# Substitutions in a minibinder against a bacterial lysozyme

The target is a lysozyme from Gammaproteobacteria, a type of enzyme that cleaves cell-wall peptidoglycan. The site considered here spans several helices, a stretch of strands and a glycine-rich loop.

Target sequence: MNLSEKGFELIKQFEGLRLHAYQCSANVWTIGYGHTAGVRSGDVISVEEADAFLRRDVADAERTINNAVSVSINQHQFDALVSFVFNLGAGNFRSSTLLKKLNAGDYAGAAGELLRWVNAGGQKLAGLERRREAEKMLFETPV

Starting binder, 65 residues: LVEYLRQAVAADDDEQRRYVAEMDRAMQPGQPGLDPDSPSRHRTDEQAAELFRIAHYLRRQLASR

Computed backbone of the complex, before any changes:
Amino acid sequence: MNLSEKGFELIKQFEGLRLHAYQCSANVWTIGYGHTAGVRSGDVISVEEADAFLRRDVADAERTINNAVSVSINQHQFDALVSFVFNLGAGNFRSSTLLKKLNAGDYAGAAGELLRWVNAGGQKLAGLERRREAEKMLFETPV
Amino acid sequence: LVEYLRQAVAADDDEQRRYVAEMDRAMQPGQPGLDPDSPSRHRTDEQAAELFRIAHYLRRQLASR
Repeated sequence: MNLSEKGFELIKQFEGLRLHAYQCSANVWTIGYGHTAGVRSGDVISVEEADAFLRRDVADAERTINNAVSVSINQHQFDALVSFVFNLGAGNFRSSTLLKKLNAGDYAGAAGELLRWVNAGGQKLAGLERRREAEKMLFETPV
Repeated sequence: LVEYLRQAVAADDDEQRRYVAEMDRAMQPGQPGLDPDSPSRHRTDEQAAELFRIAHYLRRQLASR
């Protein structure tokens, strides 16, 4: 499966858009929706280029979901999980209780597990809570 | 925290993997959090968000190698 426009809009909602290259406080050059590969000082891109970068950058998350999930999922469920893996990382997803419940056919249980992934550095973050809630909402929305 | 993050970004692959592993553990549900003595333990919401963003960057960079 591949990420749909709803999935891209979900990710864009939380990643933010920058059309001019900038450095984070750790001196990482960044552009578009968090794209970093090959970014240099003074780089400028279009919205269409930012979209293309994001489509490439989600490919690993797409592969992770396609390879790890052993049950049927609909497009909304796939889109939500791609957003989740893109944000959280493939390693945490593969070892998660979410994946275990999903592969056992417990879709409602898997949806509930999303809300547990709200910590960074051992601290609950409101921004992660909002993202997990949006992901759960999409996951539970009938196609 | 800025200097710690800059050191993580400039580190070799093994040290970056250790940083990512620490951050990944700190994201897991029910974990008590980072070692109190770790430089990454000082957490306002902004600091925690920044730790997360750098872990996200490093995770993706390491995957491309």

All structures here are predicted, and every outcome comes from a computed assessment of the interface, not from measurement. Each step alters the parent sequence, meaning the best binder so far.

## Step 1: M27N, Q28F, L34S

With M27N in the binder's second helix and Q28F and L34S in the following loop, predicted affinity decreases. Two hydrophobic side chains become polar, and a polar one becomes aromatic. Neither version docks reliably, so contacts cannot explain the result, and the parent sequence stays.

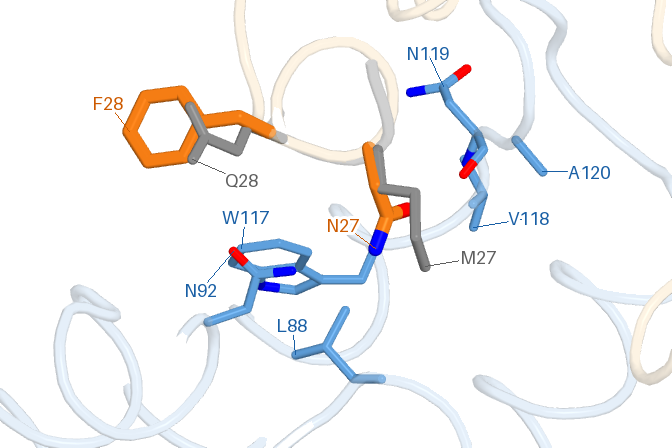
M27N and Q28F near target L88, N92 and W117, with old side chains gray, new ones orange and target residues blue. In every panel, a dashed line is a polar contact in that particular model; the discussion ignores those that don't recur across predictions.

## Step 2: P29S, I54A, Y57Q

The combination P29S, I54A and Y57Q ranks worse and is dropped. It removes a rigid proline from the binder's loop and two bulky side chains from its third helix. The binder's placement remains too uncertain to identify lost contacts.

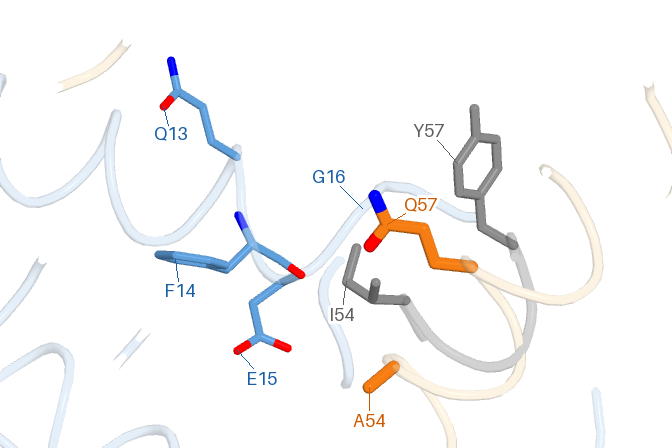
Y57Q and I54A near target Q13 through G16, with the old binder laid onto the new pose.

## Step 3: D24L

D24L is expected to give a weaker binder and is set aside. A negative charge on the second helix becomes a hydrophobic group, but no dependable model of the complex shows why that matters.

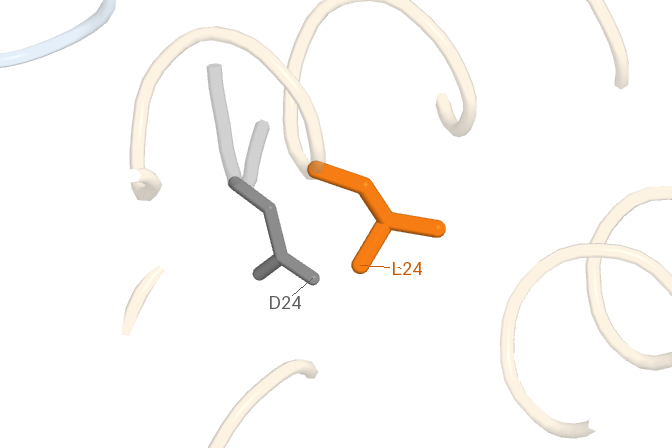
D24L, with the old binder laid onto the new pose and no target residue close enough to draw.

## Step 4: P29S

P29S alone decreases predicted affinity, so proline stays. Serine may loosen the binder's loop, though this is an inference from chemistry, since the docking is still unresolved.

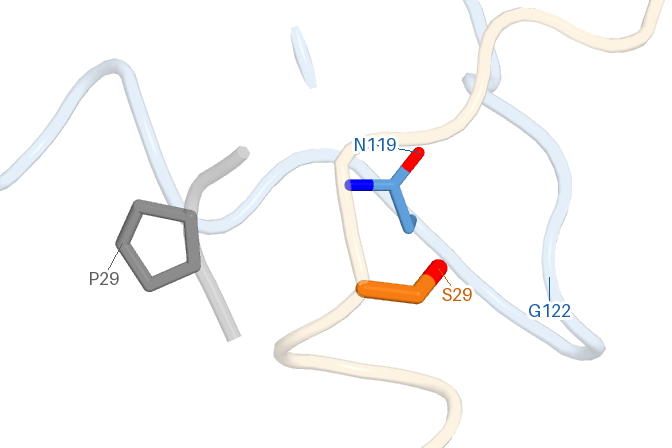
P29S near target N119 and G122, with the old binder laid onto the new pose.

## Step 5: V2A

V2A increases predicted affinity greatly and enters the parent sequence. The binder now takes a well-defined position, with A2, in its first helix, just grazing target S25. So faint a contact does not explain the gain. Alanine favors helices more than the branched valine does and takes less room, either of which might help this end settle.

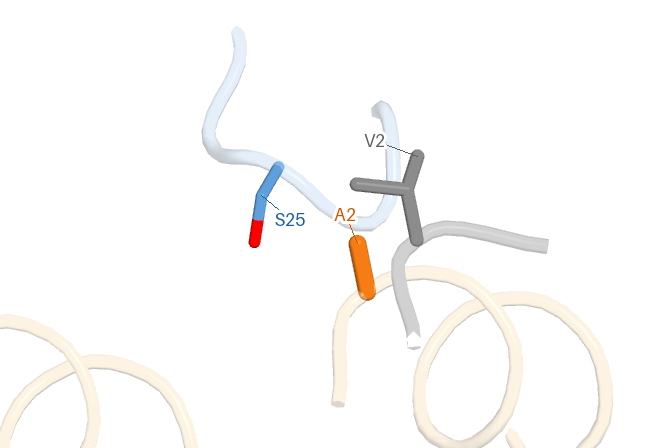
V2A beside target S25.

## Step 6: L5I, R6K, R53Q

Together, L5I, R6K and R53Q rank worse and are not kept. In the parent's first helix, L5 brushes target S25 and A26, while R6 hydrogen-bonds to the S25 backbone and rests against A26. Binder R53, in the third helix, lightly contacts target E15, Y22, T30 and G34.

The variant has no reliable placement. Lysine keeps arginine's charge but may not reproduce its hydrogen-bond geometry, although any of the three substitutions could be responsible.

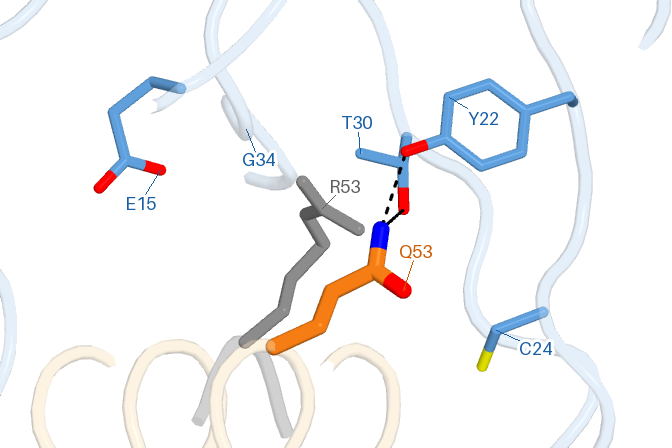
R53Q near target E15, Y22, T30 and G34.

## Step 7: Y57D

Predicted affinity decreases sharply with Y57D, so tyrosine stays. Its ring, on the binder's third helix, lies against target V28 and T36, whereas the aspartate variant no longer docks convincingly. A short, charged side chain probably cannot cover these methyl-bearing residues and is costly to shield from water.

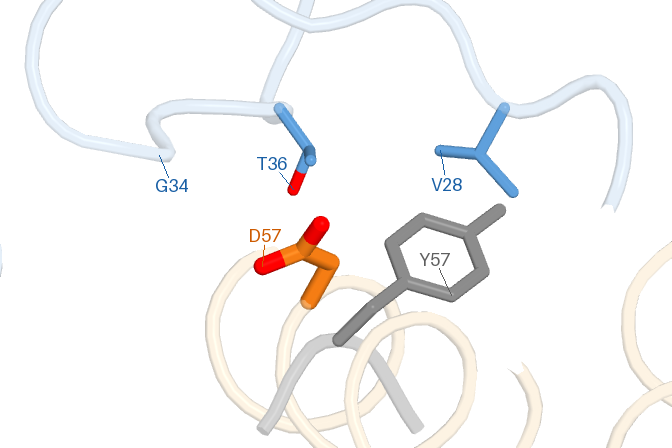
Y57D near target V28, G34 and T36, with the variant laid onto the earlier pose.

## Step 8: F52K

F52K ranks far worse and is discarded. Binder F52, also in the third helix, nestles against target N87, L88 and L128; with lysine, the complex becomes uncertain. The two leucines offer a hydrophobic surface that likely accommodates a charge poorly.

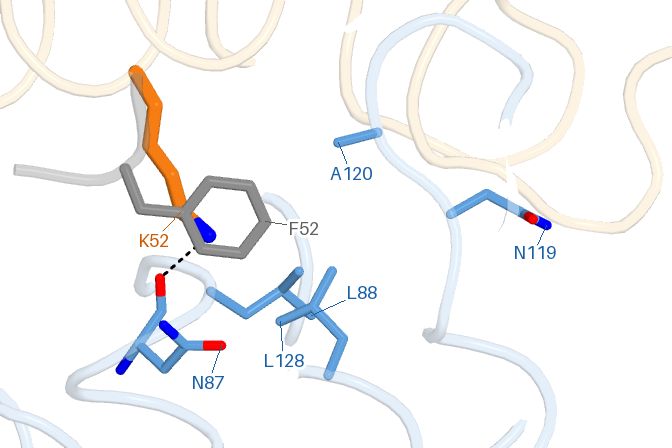
F52K among target N87, L88 and L128.

## Step 9: F52Y

F52Y is expected to make a far weaker binder, and phenylalanine remains. Adding just a hydroxyl to the ring that meets target N87, L88 and L128 leaves the docking unresolved. This spot may lack room for the extra length, or a partner for a buried polar group.

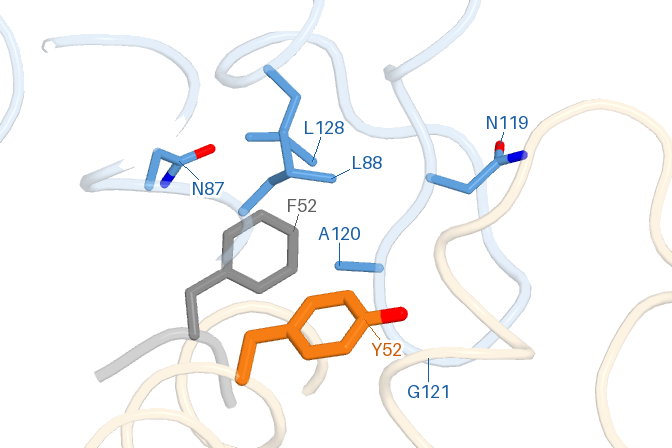
F52Y among target N87, L88, A120 and L128.

## Step 10: H56R

H56R brings a large increase in predicted affinity and is carried forward. Histidine at this third-helix position simply leans on target F86. Arginine keeps that packing, hydrogen-bonds to the F86 backbone and forms a salt bridge with target E15. Its reach and positive charge appear well matched to these partners. A turn along the helix, binder R60 also gains a hydrogen bond to the backbone of target D57.

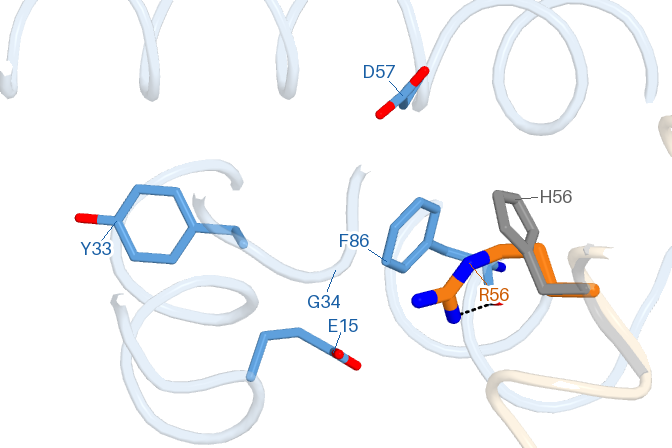
H56R with target E15, D57 and F86.

## Step 11: Q31Y, P36E, H42N

The loop substitutions Q31Y, P36E and H42N leave predicted affinity about unchanged and are not adopted. Binder Q31 skims target N119 and G122, whereas tyrosine lies against G121. Position 42 trades a faint contact with target Q123 for packing against A120, and position 36 has no consistent partner either way. The closer packing brings no evident net benefit.

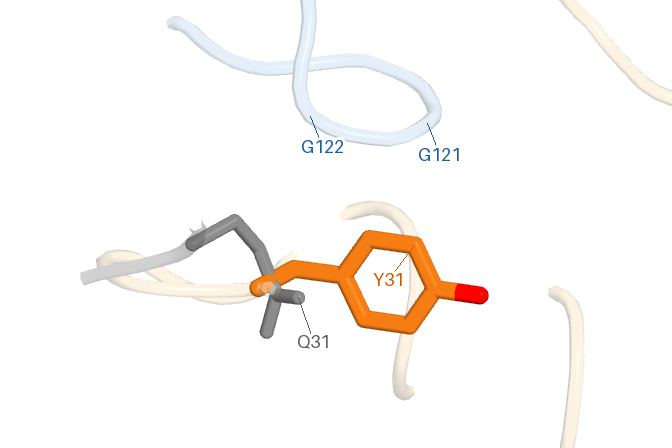
Q31Y beside target G121 and G122.

## Step 12: Q31S, S40L, R43L

With Q31S, S40L and R43L, all in the binder's loop, the design ranks better and becomes the parent sequence. Where glutamine made only glancing contact, S31 hydrogen-bonds to target N119 and the backbones of G121 and G122. A short hydroxyl side chain plausibly suits a glycine-rich loop, whose backbone is easy to approach.

Position 40 shifts its light contact from target Q123 to A120 and G121. Position 43 stops packing against target A120 but keeps its backbone hydrogen bond to Q123. Binder Q28 and R41 gain hydrogen bonds to target N119 and G121, respectively. No single substitution can be given the credit.

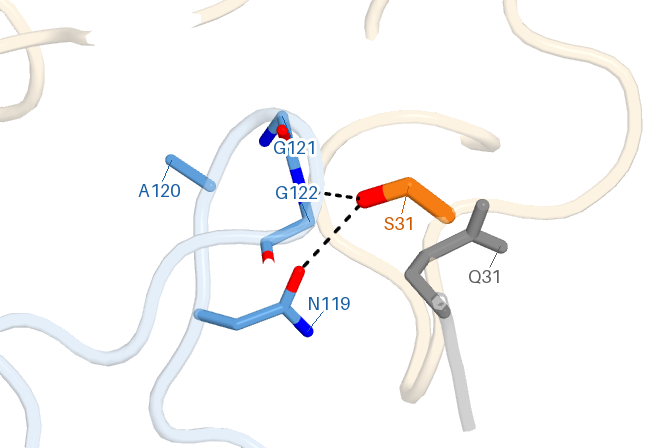
Q31S beside target N119, A120, G121 and G122.

## Step 13: H42A, D45S, R59W

Predicted affinity decreases with H42A, D45S and R59W, so none is retained. Loop position 42 remains marginal to the interface. In the third helix, D45S exchanges a hydrogen bond to the target G127 backbone for a slight touch on L125. R59W spreads over target N87, L88 and G89 but loses arginine's bond to the L88 backbone. Binder S31 also loses its bond to target G121. These losses together may outweigh the added packing.

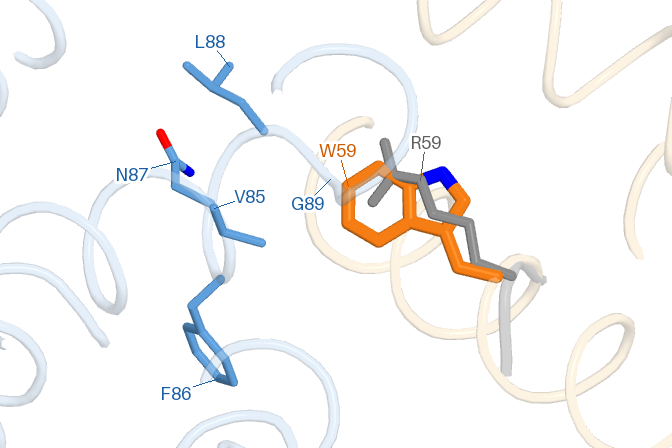
R59W near target N87, L88 and G89.

## Step 14: F52L

F52L ranks about the same, and the parent sequence keeps phenylalanine. Leucine still meets target N87 and L88, but not L128. Binder M27 now packs against target A120 and L128, and binder P32 against G121, while binder Q28 and S31 lose hydrogen bonds to the target loop. Set beside lysine and tyrosine, leucine suggests that position 52 needs a nonpolar side chain more than a ring.

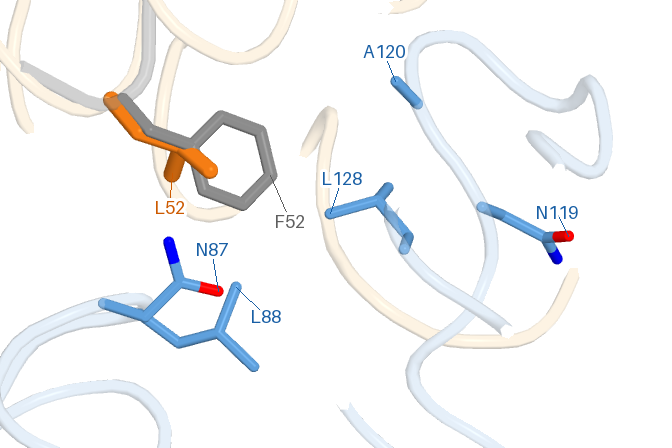
F52L among target N87, L88 and L128.

## Step 15: A2H

A2H is expected to bind about as strongly as the parent sequence, which stays. Histidine sits more snugly against target S25, while binder E50 loses its packing against target C24. Since a larger residue is tolerated, valine's drawback at this position seems more likely to be its branched shape than its size.

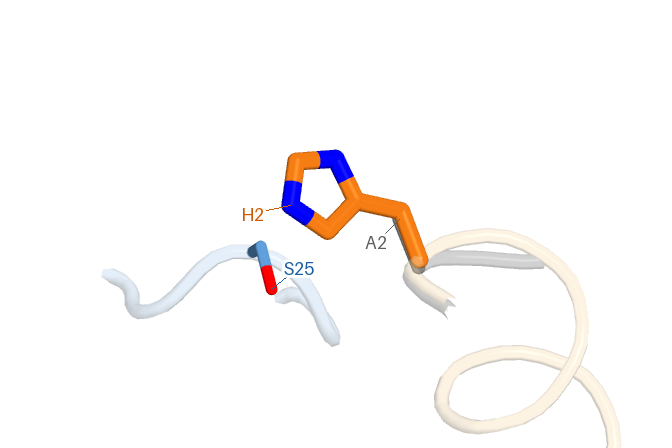
A2H beside target S25.

## Step 16: D24K

Predicted affinity holds roughly steady with D24K, which is not carried forward. Both residues pack against target N92 and hydrogen-bond to it through their own backbone, which may explain why reversing the charge is tolerated. Lysine also reaches target G91. Elsewhere, binder F52 gains packing against target A120, E50 loses it with target C24, and R59 loses its bond to target L88 and packing against G89.

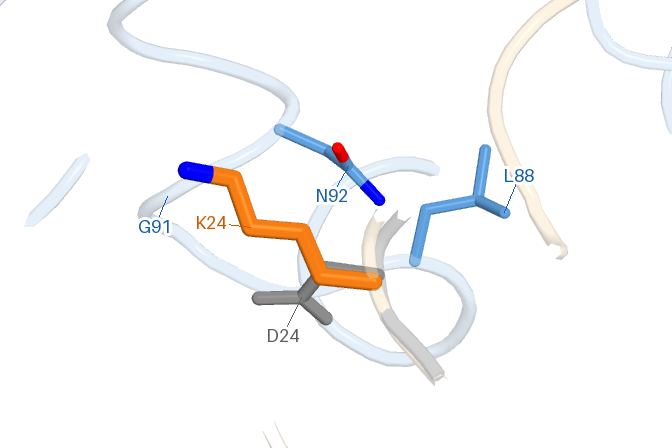
D24K near target L88, G91 and N92.

## The design with V2A, Q31S, S40L, R43L and H56R

The best design overall comes from step 12. It ranks far better than the start, and its interface is predicted with confidence.

Final sequence: LAEYLRQAVAADDDEQRRYVAEMDRAMQPGSPGLDPDSPLRHLTDEQAAELFRIARYLRRQLASR

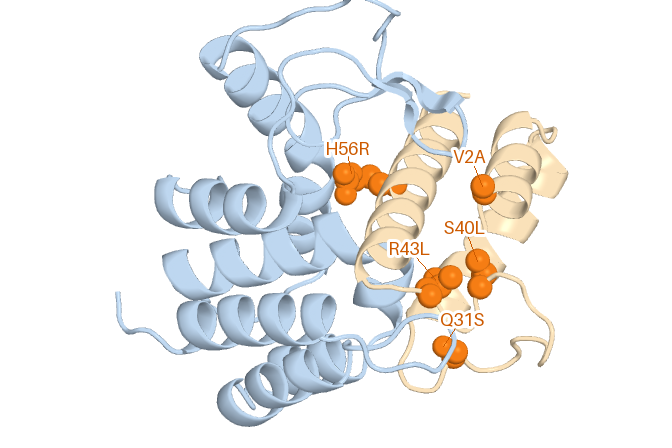
The whole final complex, with the target pale blue, the binder pale orange and side chains that differ from the start as orange spheres.

## What this target wants from a binder

The predictions favor a third helix that combines hydrophobic packing with long, positively charged side chains. That means phenylalanine or leucine at 52 against target L88, I54 and Y57 over target V28, and arginines at 56 and 60 facing target E15 and D57.

In the binder's loop, they favor retaining P29 and hydrogen-bonding to target N119 through Q123, as seen with S31, L40 and L43 together. In the first helix, they favor alanine or histidine at 2, with R6 reaching the backbone of target S25.

The modelled results argue against valine at 2, lysine or tyrosine at 52, and aspartate at 57. They also caution against judging a substitution by added packing alone, which often leaves predicted affinity no higher.